Minibinder design against an exonuclease domain-containing protein from Kordiimonadaceae

The starting design is a 66-residue minibinder with two helices joined by a loop, lying across an exonuclease domain-containing protein from Kordiimonadaceae. All structures and binding effects described here are computed predictions, not measurements.

Target sequence: MNCYLCIDLEATSRRSGLLVEMEAIELGVVAVDESGVTIGEYQSYIKPKFTELTNYSTSIHNITQSALDSALYLPAVLREFQQWMATLPNTPTRWYSWGSYDIRQLELDAGPERWNVALNLPEHLNAKKLFQKNQLKKGRQVGLKKALNLVGCEFVGQKHSALDDARNIACLFEFFHTNERAQN

Starting design: MTEFERQKAEYERRKAEFARIDAEFAAIKNPSDAEQEAYDKAYDEFDLHEFQFTVYYNKYLKEQNQ

The two are predicted to dock like this:
Amino acid sequence: MNCYLCIDLEATSRRSGLLVEMEAIELGVVAVDESGVTIGEYQSYIKPKFTELTNYSTSIHNITQSALDSALYLPAVLREFQQWMATLPNTPTRWYSWGSYDIRQLELDAGPERWNVALNLPEHLNAKKLFQKNQLKKGRQVGLKKALNLVGCEFVGQKHSALDDARNIACLFEFFHTNERAQN
Amino acid sequence: MTEFERQKAEYERRKAEFARIDAEFAAIKNPSDAEQEAYDKAYDEFDLHEFQFTVYYNKYLKEQNQ
Repeated sequence: MNCYLCIDLEATSRRSGLLVEMEAIELGVVAVDESGVTIGEYQSYIKPKFTELTNYSTSIHNITQSALDSALYLPAVLREFQQWMATLPNTPTRWYSWGSYDIRQLELDAGPERWNVALNLPEHLNAKKLFQKNQLKKGRQVGLKKALNLVGCEFVGQKHSALDDARNIACLFEFFHTNERAQN
Repeated sequence: MTEFERQKAEYERRKAEFARIDAEFAAIKNPSDAEQEAYDKAYDEFDLHEFQFTVYYNKYLKEQNQ
């Protein structure tokens, strides 16, 4: 029986949109079974090393320097995350995010110019793109809140909380997940 | 012009071109299959280029700090 991850990140400075000026500072993860039922959750702050928290970024995600001062750096967070994944009933075979930002940011932060550590994550799929293809068929990809509204759901929890955003991605699982057998 | 300045200028040019394509596509009320496919391709191509530029820029910044 397969299980899957829905992941969202929060980051330092998001004004420019350039990943090199940003760094992940919160990891939110929801694990779901093949039916989209939540089977686990993981959340951690990540202490930044290469960038600084700004008033601009705090105005968006409400993450404080105090919270980050108590957090682990990315290598230790990734080890904790791996330990948490090992508690799941099955090894996740895919992870989803709403868009490509999250995989790009993780690859940059874990990459050779920063921490130079392995992510050890399964295949990434872009749920935002899959939702557009499966549900909308035509038009632009839509943001998470709009996607929820289109299927008759309301956003739950705090926007720009990584865990709450991951929970809302998981709520849309049936609308973006493609069965591995159905891909033929 | 330095190699970095050339790479950054190319990125900015591609970003502006995709912004134009995106705005034009958003104005199409009922896009055809061909219009949709062309938009999806342009989206994916710019997304990939943006990431490639980001990798290049990160390496450039590290070299400047040596």

The binder's loop and adjoining helix ends meet a basic target loop, K138 to Q141. Helix 2 runs past target K133, K129 and R104, pairing an aspartate with each, and continues to a hydrophobic patch (target L19, V20 and L108) beside target E113. Residues are the binder's unless marked as the target's. Each candidate is built on and compared with the template, the best design so far.

Candidate 1 combines N30E, D47E and N58A. N30 has no steady target contact, D47 hydrogen-bonds to target S100 and pairs with R104, and N58 rests against target V20, L108 and E113. The predicted effect is positive, and this becomes the template. E47 keeps both interactions and adds a backbone hydrogen bond to target R104, A58 touches only target E113, and E30 stays free. Y43 gains a hydrogen bond to target Q141. Glutamate's reach may help, but no mutation can be credited individually.

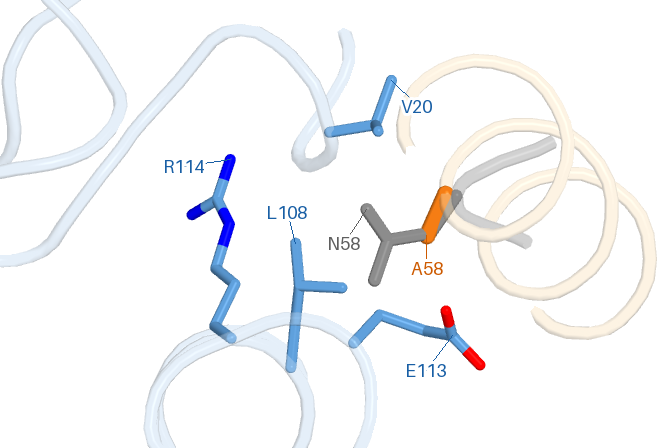
N58A beside target V20, L108, E113 and R114, with the old side chain gray, the new one orange and target residues blue. Only one of the repeated predictions is pictured each time, with dashes for its possible hydrogen bonds; a bond that most other predictions lack is treated as absent in the text.

Candidate 2 carries P31E. This loop proline lies against target K138 and hydrogen-bonds to it through the backbone. The modelled interaction gets weaker. E31 keeps those contacts and adds a hydrogen bond to the target G139 backbone, while Y43 loses its bond to target Q141. Proline's rigidity may matter more than an extra bond.

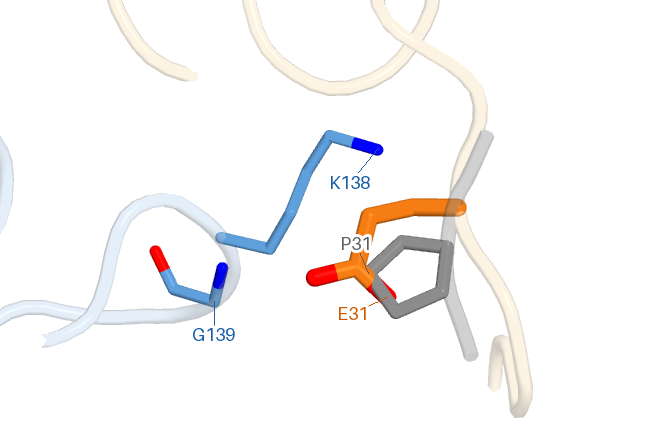
P31E with target K138 and G139.

Candidate 3 introduces F25L, Q36S and F51Q. F25 covers target G139 and R140, Q36 touches target K138 and hydrogen-bonds to the G139 backbone, and F51 leans on target R104. The set is expected to reduce affinity. All three replacements keep their partners, and K15 gains a bond to the target S16 backbone, but P31 loses hold of target K138. Smaller side chains may support the loop less well.

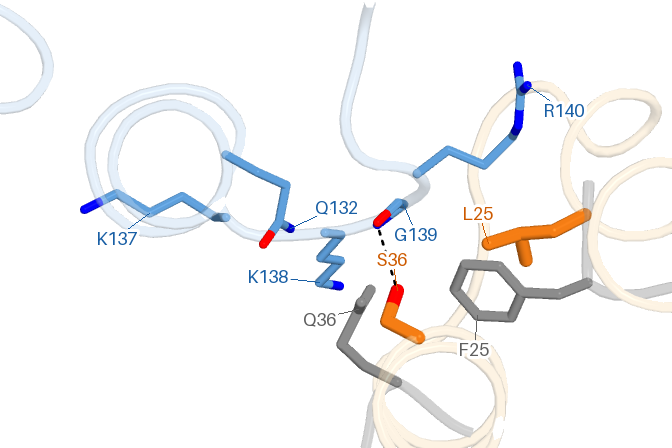
Q36S and F25L near target Q132 and K137 to R140.

Candidate 4 takes Q36S alone, shortening the residue that meets target K138 and G139. It is predicted to be severely damaging. Serine only grazes target K138, and the bonds to target G139 and, from Y43, to target Q141 disappear. Glutamine's length probably secures this contact, although serine manages it in candidate 3, so context matters.

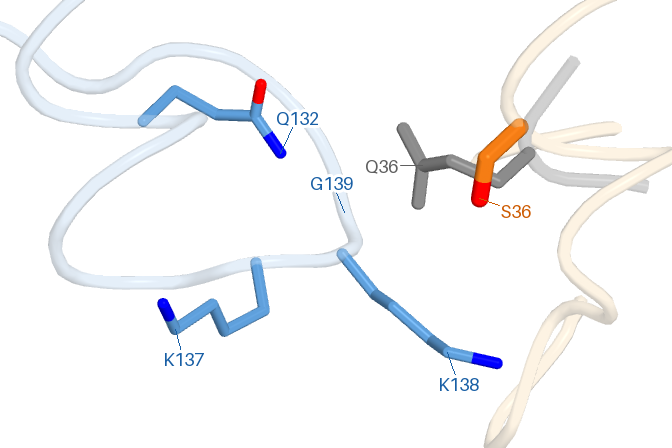
Q36S near target Q132, K137, K138 and G139.

Candidate 5 brings together A38E, Y57E and K62L. A38 has no steady partner, Y57 sits against target V20, and K62 lies along target E113 and hydrogen-bonds to the P112 backbone. The predicted effect is strongly negative. None of the new residues holds a steady contact. Losing both an aromatic ring and a hydrogen-bond donor plausibly loosens this end of helix 2.

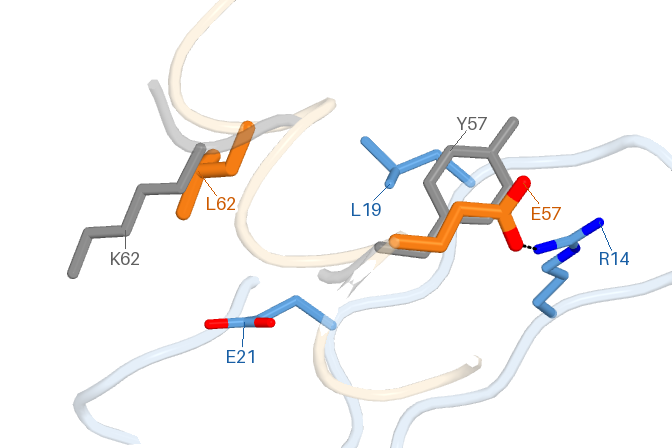
Y57E and K62L near target R14, L19 and E21, with the old binder laid onto the new pose.

Candidate 6 makes D33N, at an aspartate that forms a salt bridge with target K138. The mutation is predicted to be tolerated, with no clear gain, so the template stays. Asparagine hydrogen-bonds to the same lysine, suggesting that a neutral polar partner suffices.

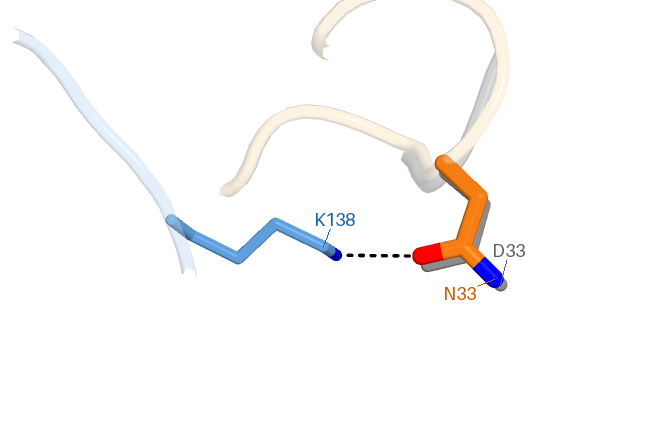
D33N with target K138.

Candidate 7 combines Y11M, S32D and E47W. Y11 contacts target L18, S32 brushes target K138, and E47 engages target S100 and R104. Together they are expected to reduce affinity sharply. No reliable binding pose emerges, so the new contacts are unknown. A bulky ring replacing an acid beside an arginine is one possible cause.

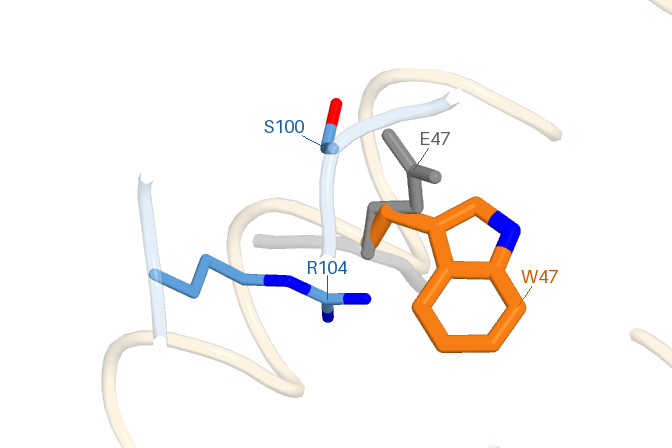
E47W with target S100 and R104.

Candidate 8 carries S32Y, Y39W and K59Y. S32 is at the edge of target K138, Y39 lies against target R140, and K59 against target E113. The modelled interaction gets much weaker, and the binder cannot be placed with confidence. Three larger aromatics might crowd the interface, but there are no contacts to check this against.

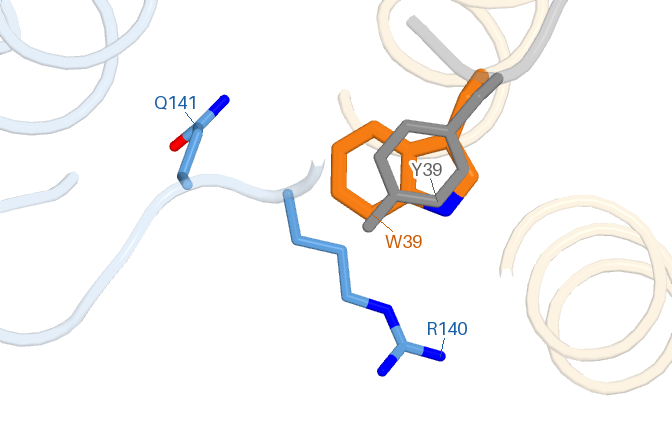
Y39W with target R140 and Q141.

Candidate 9 makes D22N, neutralizing the helix 1 residue that pairs with target R140. Predicted affinity is about unchanged, and the template is kept. N22 scarcely reaches the arginine, and Y43 loses its bond to target Q141. The salt bridge seems dispensable, perhaps because F25, A26 and Y39 also contact that arginine.

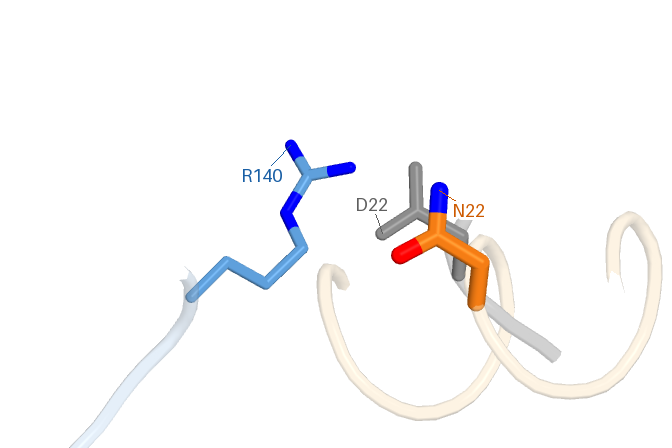
D22N with target R140.

Candidate 10 carries T54N in helix 2, where the template's threonine only skims target L19, V20 and L108. It is predicted to be advantageous and becomes the template. N54 touches target L19 and hydrogen-bonds to the backbone of both L19 and V20, while F51 gains contact with target L19. The amide apparently satisfies backbone polar groups within an otherwise hydrophobic patch.

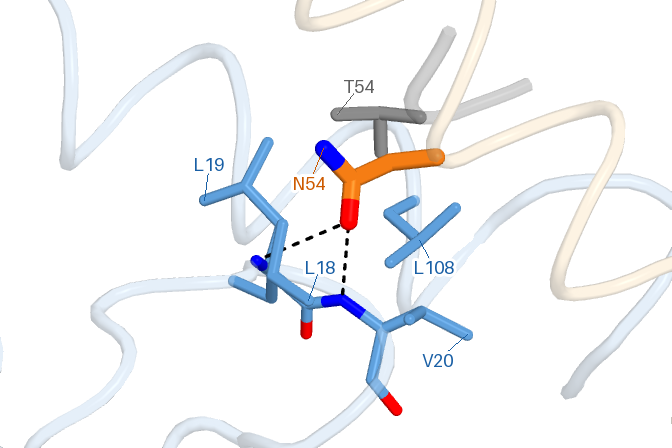
T54N with target L18, L19, V20 and L108.

Candidate 11 introduces D33S, D40T and A58G. D33 and D40 pair with target K138 and K133 respectively, and A58 touches target E113. The predicted effect is negative. Both salt bridges vanish, and G58 makes only glancing contact with target V20 and E113. Because D33N is tolerated, losing the charge at 33 is an unlikely sole cause. Lost contacts and glycine's low helix propensity may both contribute.

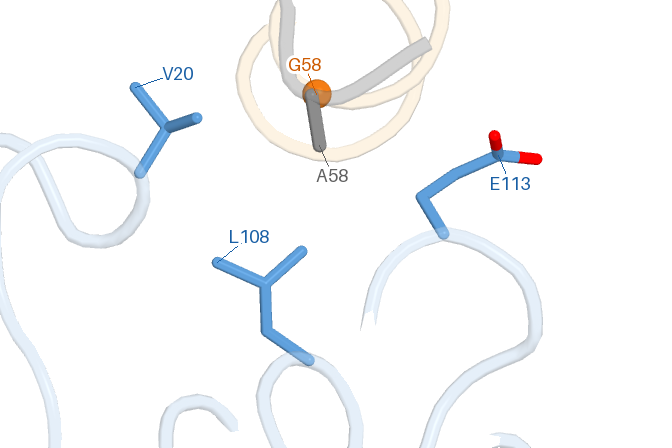
A58G with target V20, L108 and E113.

Candidate 12 makes A26G, removing a helix 1 methyl group that rests on target R140. The modelled interaction is essentially the same, and the template stands. Glycine hardly touches the arginine, so this small contact probably contributes little.

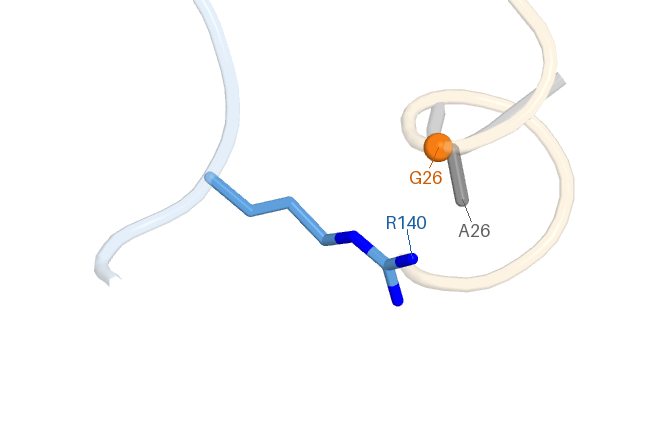
A26G with target R140.

Candidate 13 combines F25I, Q36Y and Y39R. F25 and Y39 both contact target R140, F25 also meets target G139, and Q36 engages target K138 and G139. The combination is predicted to be highly damaging. Y36 keeps the hydrogen bond to target G139, but I25 loses steady contact and R39 brings positive charge close to target R140. A26 and P31 also lose interactions, though D22 and E47 gain some. Repulsion and lost aromatic packing are likely contributors.

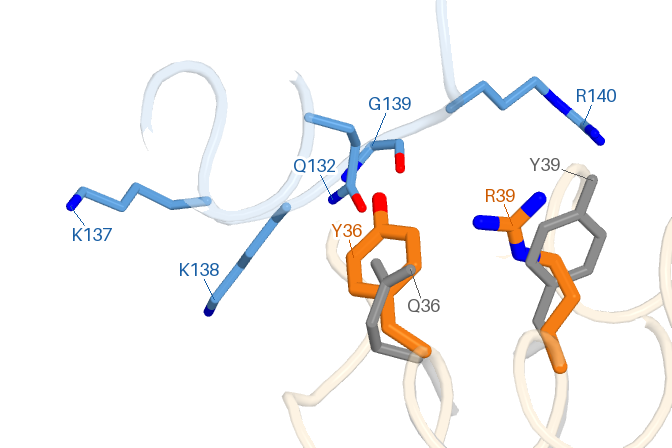
Q36Y and Y39R near target Q132 and K137 to R140.

Candidate 14 carries E47K, V55T and K59P. In this template E47 hydrogen-bonds to target S100, V55 lightly touches target L108 and E113, and K59 lies against target E113. A large drop in affinity is expected, and no dependable pose is found. Lysine near target R104 may be repelled, and proline could disrupt helix 2.

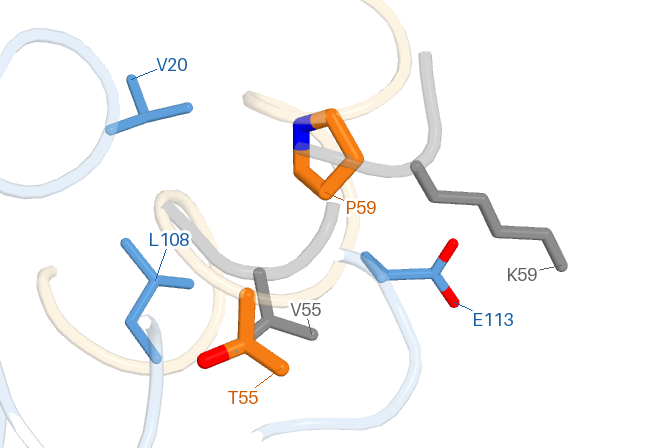
K59P and V55T near target V20, L108 and E113, with the variant laid onto the earlier design's pose.

Candidate 15 makes N54L, replacing the amide bonded to the target L19 and V20 backbone. The modelled interaction weakens. Leucine nestles against both residues but cannot form those hydrogen bonds. E50 and Y57 gain bonds to target Y101 and E21 respectively, while D40 loses its salt bridge and F51 loses target L19 and E107. With threonine also behind asparagine, this site appears to reward well-placed hydrogen bonds over hydrophobic bulk.

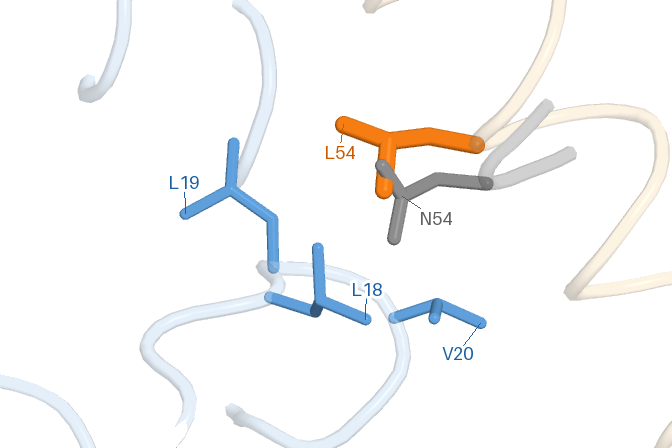
N54L with target L18, L19 and V20.

Candidate 16 brings together D44W, Y57L and A58W. D44 pairs with target K129, Y57 contacts target V20, and A58 contacts target E113. The predicted effect is strongly negative. L57 still meets target V20 and W58 spans target V20 and E113, but W44 finds no steady partner and Y11 leaves target L18. The lost salt bridge, or a shift forced by the added bulk, could be responsible.

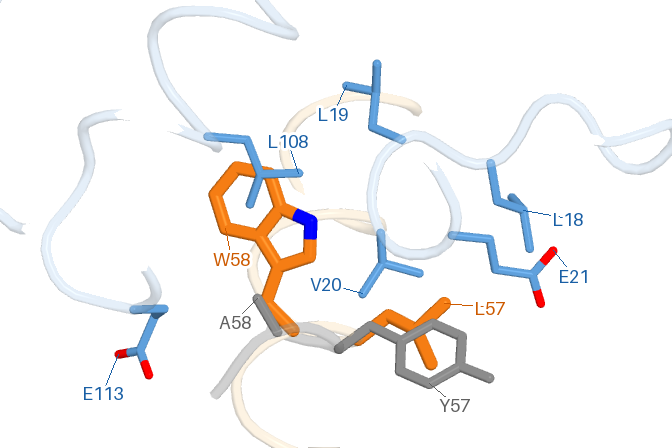
A58W and Y57L near target L18 to E21, L108 and E113.

Candidate 17 introduces Y43H, F51V and K62R. Y43 rests on target Q141, F51 spans target L19, R104 and E107, and K62 engages target P112 and E113. These mutations are expected to reduce affinity greatly. H43 makes little contact, V51 retains only target R104, and E47 loses its bond to target S100. R62 forms a salt bridge with target E113 but drops the bond to the P112 backbone. Shrinking two large aromatics probably costs more than the salt bridge returns.

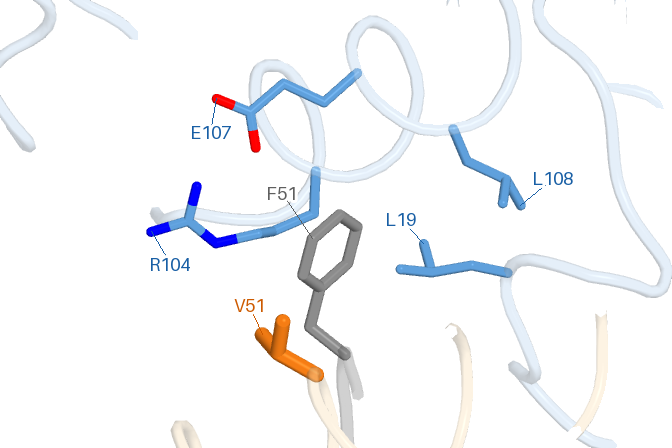
F51V with target L19, R104, E107 and L108.

The best design is candidate 10, carrying N30E, D47E, T54N and N58A. Its modelled interface is confident, and it is predicted to bind far better than the starting design.

Final design: MTEFERQKAEYERRKAEFARIDAEFAAIKEPSDAEQEAYDKAYDEFELHEFQFNVYYAKYLKEQNQ

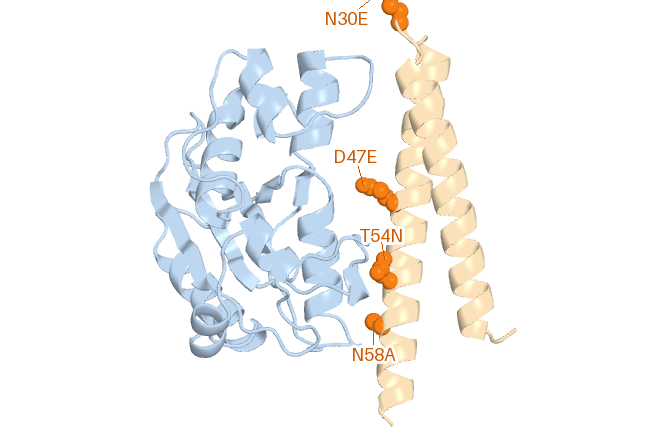
The final complex, with the target pale blue, the binder pale orange and side chains that differ from the start as orange spheres.

Against this target, the predictions most clearly favor asparagine at binder position 54, bonding to the target L19 and V20 backbone, and glutamine at 36 with proline at 31, holding the target K138 and G139 loop. Single mutations support each of these choices. They also suggest that position 33 can be a neutral amide and that the contacts from 22 and 26 are individually expendable.

On the less certain evidence of combined mutations, the predictions favor acids at 40, 44 and 47, facing target K133, K129 and the S100/R104 region. They also favor keeping aromatics at 25, 39, 43, 51 and 57, alanine at 58 and lysine at 62. Changes to avoid are positive charge near target R104 or R140, tryptophans crowded into the interface, proline or glycine within helix 2, and hydrophobic packing that replaces hydrogen bonds to the target's backbone.